Q: How does an antibody grip a surface where charged side chains crowd around small greasy patches? That is the problem posed by this site on dodecin from Lutibacter.

Target: MAVMKVIEVMASSTISWEEATKNAVEHASKSVKHIKSAFVQSQSVVVNDNEISEFRVNVKITFEVE

Starting antibody Fv: VH: EVQLVQSGGGLVQPGRSLRLSCTASGFTSNNGKTSWVRQAPGKGLEWVGFILSKSLSGTTEYAASVKGRFTISRDDSKSIAYLQMNSLKTEDTAVYYCTRPNGDNEYWGQGTLVTVSS VL: DVVMTQSPLSLPVTPGEPASISCRSSQSLTESEDIVFLDWYLQKPGQSPQLLIYLGDYRESGVPDRFSGSGSGTDFTLKISRVEAEDVGVYYCMQDLIDDPTTFGPGTKVDIK

Structure prediction before any mutation:
């Protein structure tokens, strides 16, 4: 049985929360190898001049350790 | 056999450019980070930068000592990663290693010597 | 950048005896769920570096069980329970925090007395 660990990563995108989620997984892959799932804990936006300028996510990423 | 084979090193003058190659053979996927690490003669290891898998975005990061001068790229169709080194300085003299995971293991290239000298 | 230090920088050893190398980081390498972003490498003479220990205490496949890692926060240790002649080389600790540039310790040269 593999050991499963969880890290929390914040990421963003100027395009969408879907792209921000992809960025979160990519960012985590810098340091962990066997990512199994990502849980989007929260979604938010940054607003400048009454327009959305940034989509943000906080993601819990589950990975396997050998 | 899984291996990383490096090429492209040599002797160059300061201010010139050089491109290093790191070819993966026997790897089961293109996922994961490819990193470059260097070692000046008689010195320790220094991280140079990385490039993430192209399927996500191909994000790169660089050490401050090389940022703006070095560019990491990859061609996943050929299983090659590149380190483009511009505006080379004598301080860039080192053996350059590429490294990459495959499955449960981490692989390192054989190292390529770059000598920057006038 | 996260500064990594190692002690000792030179470690003469006798085969069959234990050895211990310390590594210290300028900031915590422990994250959620007690994940430790600290790796250990060995560079044998004339060879490329090889990963020994990852995420603080997990052995890379093929690494003998006489090697073990421990520690958390900013203090870490690599132990060799019984040194063998093939263990000579330079040992580096490395931090690989997600949000920081990767940095290595200065290395500990292990030699036979």

A: It must match both kinds of chemistry. The site spans a polar helix, the following loop, and strands bearing Ile7, Phe63 and Val65. All structures and binding changes here are computed, not measured in a lab. Numbering is sequential along each chain, and residues without a chain label belong to the target.

Q: The starting design is the incumbent. One mutant swaps heavy-chain Leu56 to Met and heavy-chain Pro101 to Ile. The leucine grazes Glu26 and Ser29; the proline rests against target Lys33. Which way does predicted affinity move?

A: It stays put. Methionine lies against Val25 and Glu26, and isoleucine still meets target Lys33. Trading nonpolar side chains here seems to add little.

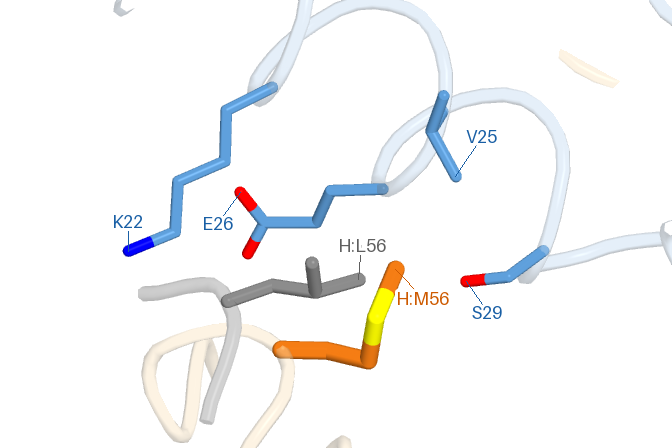
Heavy-chain Leu56 to Met near Val25, Glu26 and Ser29, with the old side chain gray, the new one orange and target residues blue. These views use one predicted model apiece and draw its polar contacts as dashes; a bond that most other predictions lack is treated as absent in the text.

Q: Heavy-chain Lys33 hydrogen-bonds to the backbone of Lys30, while light-chain Asp96 salt-bridges Lys30 and touches Ser31. In your opinion, does swapping them to Gln and Glu, respectively, push predicted affinity up or down?

A: Neither, it seems. Glutamine keeps the backbone bond. Glutamate keeps Ser31 but loses the salt bridge, suggesting that this charge pair is dispensable.

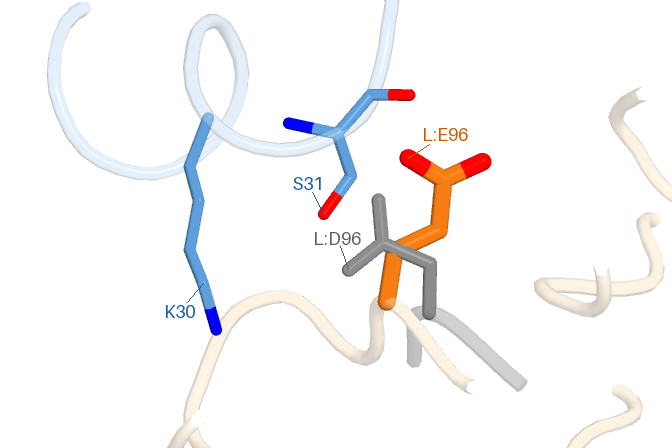
Light-chain Asp96 to Glu beside Lys30 and Ser31.

Q: Take light-chain Tyr58 to Glu and light-chain Asp99 to Gly. The tyrosine covers Val65 and Glu66; the aspartate hydrogen-bonds to His27. True or false: predicted binding falls below the incumbent's.

A: True, and no reliable pose emerges. An acid beside Glu66 could be repelled, and glycine has no side chain for His27; either might be responsible.

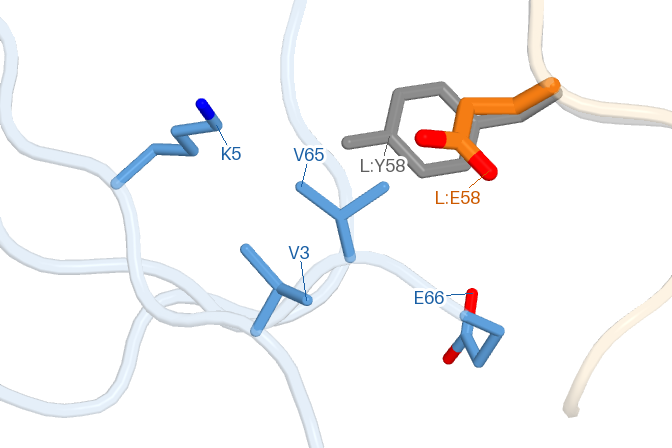
Light-chain Tyr58 to Glu, overlaid on the earlier pose near Val65 and Glu66.

Q: Consider heavy-chain Pro101 to Asp, where proline meets target Lys33, with light-chain Asp96 to Asn, where aspartate pairs with Lys30. Tag the prediction: better, worse or tie.

A: Better, so both swaps enter the incumbent. The new aspartate salt-bridges target Lys33, while asparagine hydrogen-bonds to Lys30 and retains Ser31. Plausibly one lysine gains a countercharge while the other manages with a neutral partner.

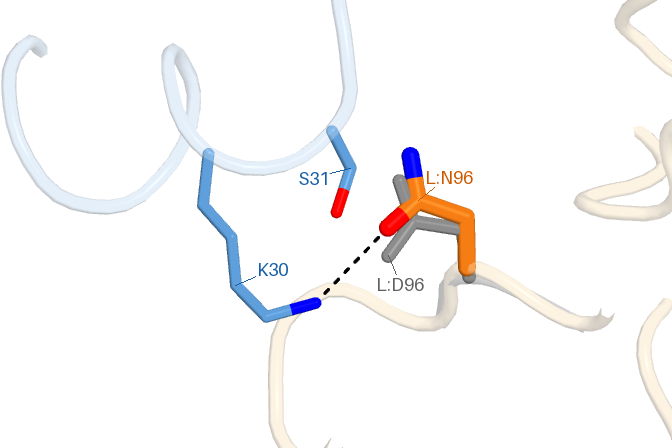
Light-chain Asp96 to Asn beside Lys30 and Ser31.

Q: Heavy-chain Leu52 to Arg, heavy-chain Gly103 to Leu and light-chain Ile98 to Leu come together. The old residues touch Glu26, His34, and His27 plus Ser31, respectively. Would predicted binding differ?

A: Yes, it strengthens, and all three are kept. Arginine hydrogen-bonds to Ser29 and the backbone of Glu26. Heavy-chain Leu103 leans on His34, and light-chain Leu98 additionally reaches Ile7 and Ala28. The salt bridge from heavy-chain Asp101 disappears, but closer fit probably outweighs that.

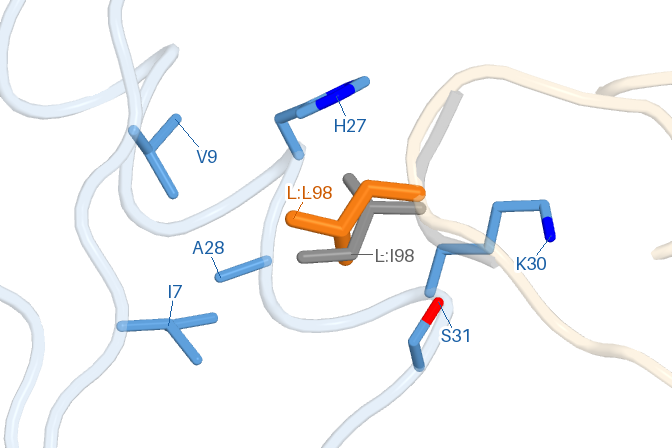
Light-chain Ile98 to Leu among Ile7, His27, Ala28 and Ser31.

Q: Heavy-chain Asp104 has no stable contact; light-chain Ile35 sits against Lys5, Ile7 and Phe63. Where does predicted affinity go with Asp104 to Ile and Ile35 to Val?

A: Upward, making this the incumbent. Isoleucine only brushes target Lys33, valine keeps Ile7 and Phe63, and light-chain Phe37 gains Ile7. Shedding an unpaired charge may help, though the contacts offer no clear explanation.

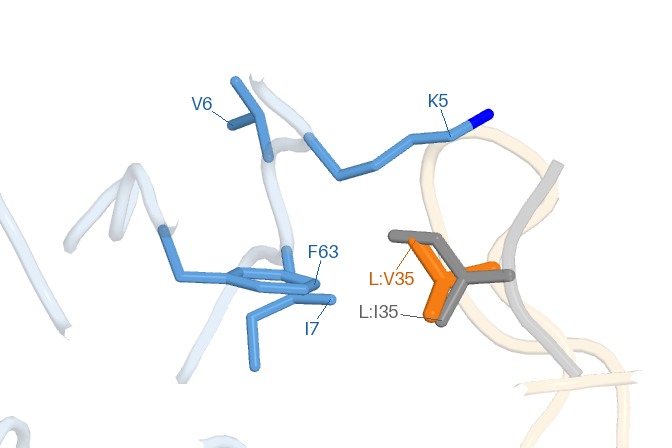
Light-chain Ile35 to Val near Lys5, Ile7 and Phe63.

Q: What is your view of heavy-chain Asn105 to Asp, with light-chain Leu97 to Ser and Asp100 to Gln? The asparagine skims target Lys33; the other two bond to Lys30 through their backbones. Up or down?

A: Neither, in the prediction, so the incumbent stands. The new aspartate finds no steady partner. Both backbone bonds survive, presumably because they need no particular side chain.

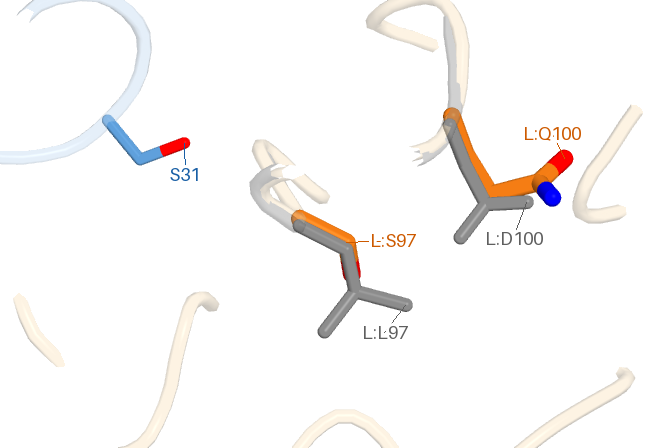
Light-chain Leu97 to Ser and Asp100 to Gln, shown with Ser31.

Q: Heavy-chain Leu56, lightly touching Val25, Glu26 and Ser29, becomes Gly. Light-chain Asp100, backbone-bonded to Lys30, becomes Tyr. True or false: the mutant is expected to bind less well.

A: True, by a wide margin. Glycine loses touch with the helix, while tyrosine preserves the backbone bond. A looser loop or awkward aromatic bulk could be responsible, but the contacts hardly explain so large a drop.

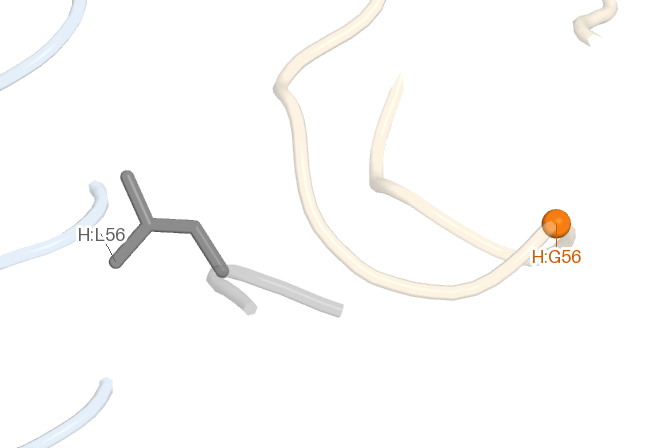
Heavy-chain Leu56 to Gly, with the old binder overlaid on the new pose and no target residue close enough to draw.

Q: Tag light-chain Asn96 to Thr plus light-chain Leu98 to Asp. The asparagine bonds to Lys30 and Ser31; the leucine nestles among Ile7, His27, Ala28 and Ser31.

A: Much worse in the prediction, with no trustworthy pose. Burying a carboxylate beside Ile7 and Ala28 is probably costly, and threonine may be too short for Lys30.

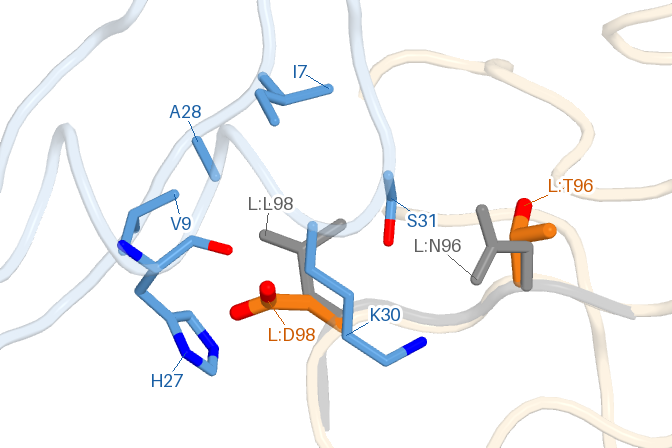
Light-chain Leu98 to Asp and Asn96 to Thr, overlaid on the earlier pose near Ile7, Ala28, Lys30 and Ser31.

Q: Heavy-chain Lys33 bonds to the backbone of Lys30, and heavy-chain Leu56 skims the helix. Would Lys33 to Ser with Leu56 to Gln change predicted binding?

A: Yes, it weakens. Serine makes no lasting contact, glutamine settles against Ser29, and light-chain Thr102 loses its bond to Lys30. Poorer anchoring there may outweigh new salt bridges to target Lys33.

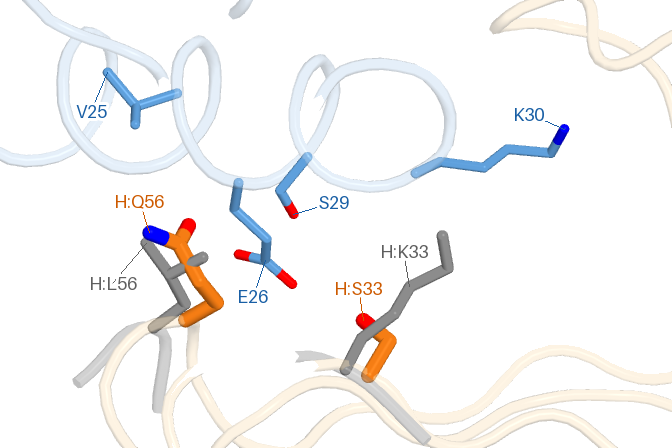
Heavy-chain Leu56 to Gln and Lys33 to Ser near Glu26, Ser29 and Lys30.

Q: Light-chain Tyr54, in the framework, touches Val65 and bonds to the backbone of Glu66. Light-chain Leu97 is backbone-bonded to Lys30. Which way does predicted affinity move with Tyr54 to Ser and Leu97 to Tyr?

A: Sharply downward. Serine falls short of the strand. The new tyrosine keeps the backbone bond, but light-chain Leu98 loses Ala28 and light-chain Thr102 loses Lys30, hinting that it distorts their loop.

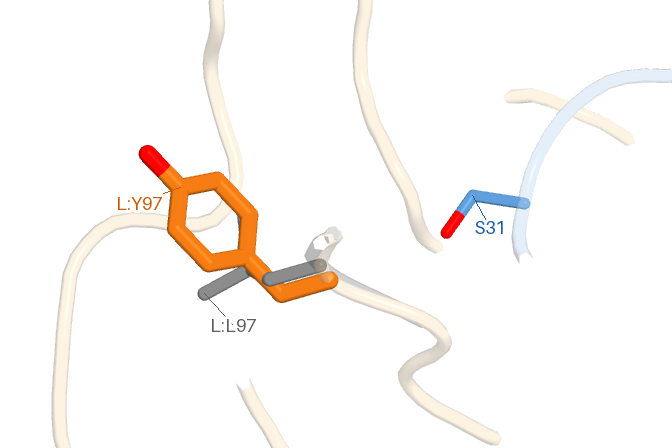
Light-chain Leu97 to Tyr beside Ser31.

Q: Heavy-chain Leu103 grazes target Lys33 and His34; light-chain Leu97 holds its backbone bond to Lys30. Do you expect Leu103 to Gly with Leu97 to Ala to raise or lower affinity?

A: The prediction is far lower, without a credible pose. Since serine is tolerated at light-chain 97, I suspect the glycine, which removes bulk and may loosen its loop, but neither swap is tested alone.

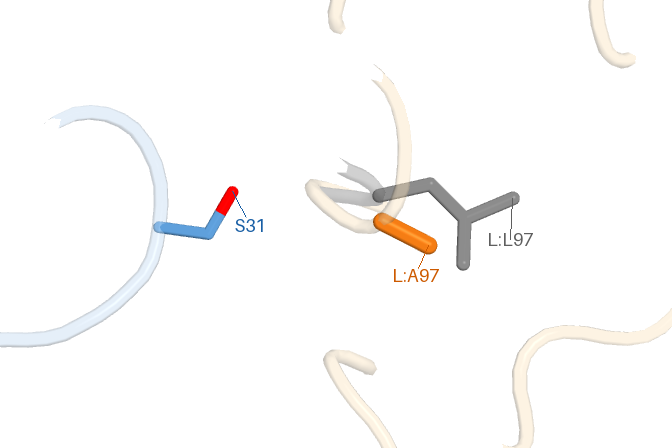
Light-chain Leu97 to Ala, overlaid on the earlier pose beside Ser31.

Q: Those same leucines, by His34 and Lys30, now turn aromatic: heavy-chain Leu103 to Phe and light-chain Leu97 to Tyr. True or false: predicted binding trails the incumbent.

A: True. Phenylalanine lies against His34 and gains a backbone bond, but light-chain Leu98 loses His27 and Ala28, and light-chain Thr102 releases Lys30. The recurring losses cast suspicion on the tyrosine.

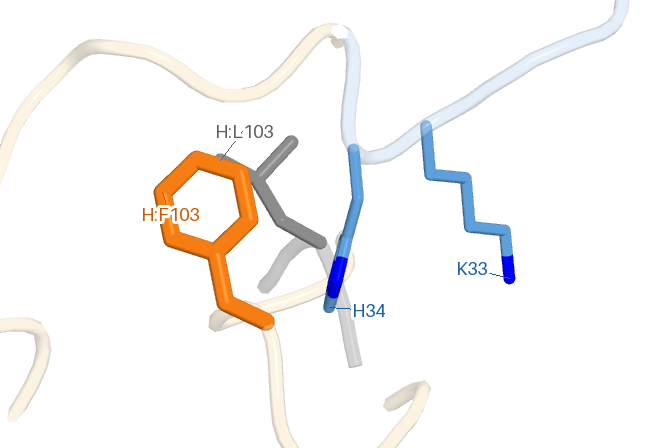
Heavy-chain Leu103 to Phe beside target Lys33 and His34.

Q: Light-chain Phe37 touches Ile7, Ser31 and Val32, and light-chain Leu55 touches Val65. Better, worse or tie for Phe37 to Met with Leu55 to Ala?

A: Far worse, as modelled. Methionine retains only Ile7, alanine loses contact, and light-chain Tyr54 drops its bond to Glu66. Thinner nonpolar coverage is the likely cost.

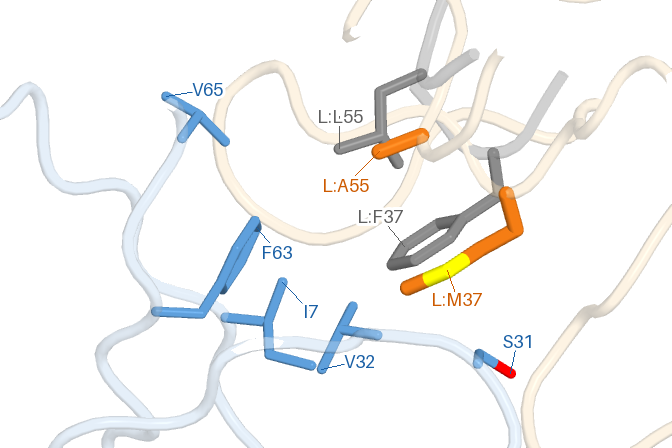
Light-chain Phe37 to Met and Leu55 to Ala near Ile7, Ser31, Val32 and Val65.

Q: Neither heavy-chain Asn102 nor light-chain Glu31 contacts the target steadily. Would Asn102 to Glu with Glu31 to Asp alter predicted binding?

A: Yes, it strengthens, and both join the incumbent. Glutamate still has no partner, and aspartate just brushes Ile7. Elsewhere, heavy-chain Asp101 regains its salt bridge, heavy-chain Ser57 bonds to Lys22 and heavy-chain Ile104 reaches Glu64, although heavy-chain Lys33 and light-chain Phe37 lose contacts. The benefit looks indirect.

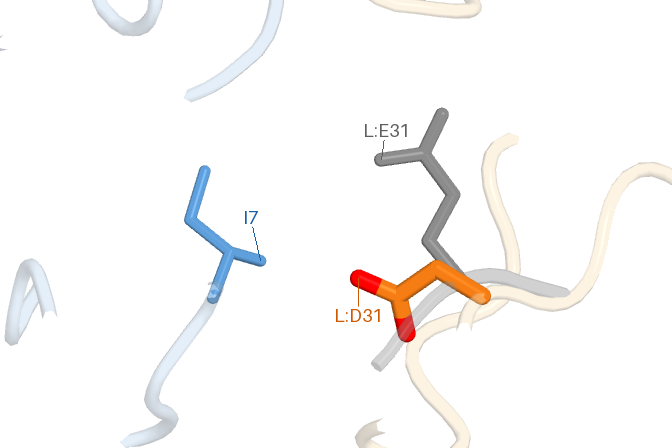
Light-chain Glu31 to Asp near Ile7.

Q: Heavy-chain Arg52 bonds to Glu26's backbone and Ser29; light-chain Leu97 is backbone-bonded to Lys30 and Ser31. Where does predicted affinity head with Arg52 to Leu and Leu97 to His?

A: Steeply downward. Leucine merely touches Ser29, histidine only grazes Ser31, and light-chain Asn96 loses its bond to the Lys30 side chain. Both swaps appear to unfasten the helix.

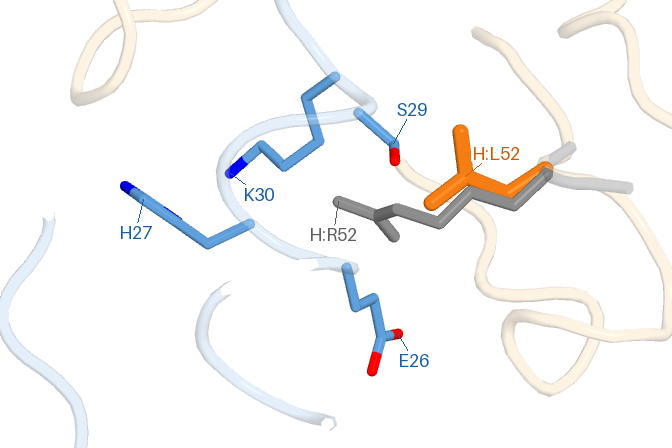
Heavy-chain Arg52 to Leu near Glu26, Ser29 and Lys30.

Q: Give me your opinion on light-chain Tyr58 to Gly, Leu97 to Tyr and Thr102 to Ser. The tyrosine covers Lys5, Val65 and Glu66, the leucine's backbone binds Lys30 and Ser31, and the threonine bonds to Lys30. Up or down?

A: Far down in the prediction, with no dependable pose. Glycine removes a broad contact surface, and tyrosine at light-chain 97 again accompanies a decline. Their shares, and serine's, cannot be separated.

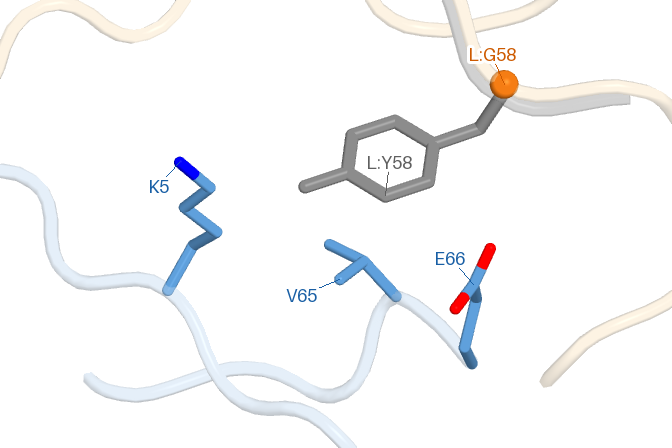
Light-chain Tyr58 to Gly, overlaid on the earlier pose near Lys5, Val65 and Glu66.

Q: Take heavy-chain Leu103 to Val, with light-chain Asp31 to Ile and Asp99 to Thr. The old residues respectively touch His34, brush Ile7 and hydrogen-bond to His27. True or false: predicted binding weakens.

A: True. Valine and isoleucine keep similar contacts, but threonine only skims His27. That lost hydrogen bond is a plausible cause, alongside contacts lost elsewhere at Glu26, Val65 and Val6.

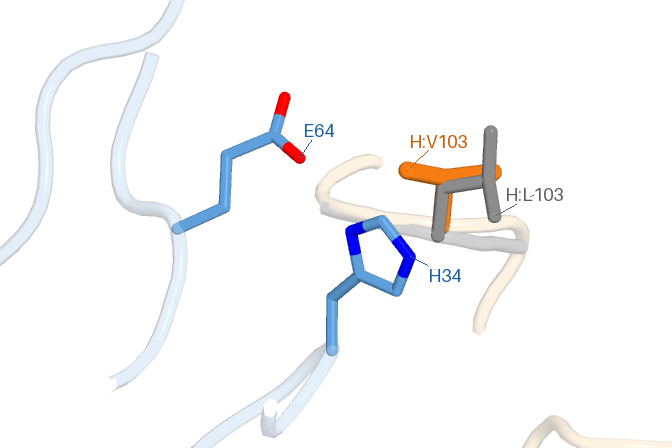
Heavy-chain Leu103 to Val near His34 and Glu64.

Q: Which design comes out best?

A: The incumbent carrying heavy-chain Arg52, Asp101, Glu102, Leu103 and Ile104, with light-chain Asp31, Val35, Asn96 and Leu98. It is predicted to bind far better than the start, with a confidently modelled interface.

Sequence: VH: EVQLVQSGGGLVQPGRSLRLSCTASGFTSNNGKTSWVRQAPGKGLEWVGFIRSKSLSGTTEYAASVKGRFTISRDDSKSIAYLQMNSLKTEDTAVYYCTRDELINEYWGQGTLVTVSS VL: DVVMTQSPLSLPVTPGEPASISCRSSQSLTDSEDVVFLDWYLQKPGQSPQLLIYLGDYRESGVPDRFSGSGSGTDFTLKISRVEAEDVGVYYCMQNLLDDPTTFGPGTKVDIK

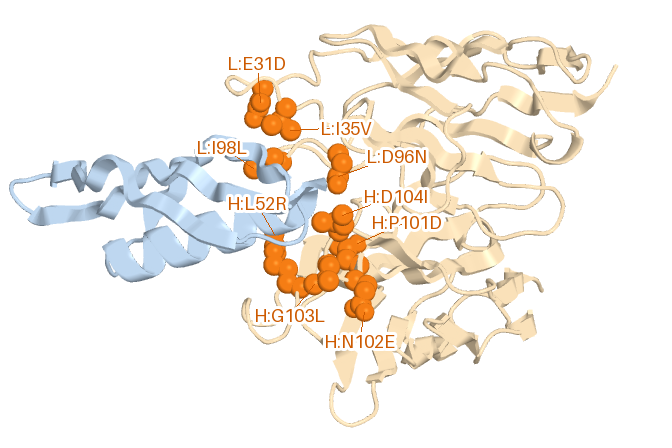
The final complex, with the target pale blue, the binder pale orange and side chains that differ from the start as orange spheres.

Q: What does this target want from a binder?

A: The predictions favor hydrogen bonds along the helix: heavy-chain Arg52 for Glu26 and Ser29, light-chain Asp99 for His27, and light-chain Asn96, Thr102 and the intervening backbone for Lys30 and Ser31. Target Lys33 suits acids, here heavy-chain Asp101 and Glu106.

They also favor nonpolar coverage: light-chain Leu98 between Ile7 and the helix, light-chain Val35 and Leu55 by Phe63, light-chain Phe37 over Ser31, and heavy-chain Leu103 and Ile104 by His34. Light-chain Tyr54 and Tyr58 hold the strand's end.

They disfavor an acid at light-chain 58 or 98, tyrosine or histidine at light-chain 97, and glycine or other small replacements for the large contact residues. Every swap comes with companions, so these single-position preferences remain inferences.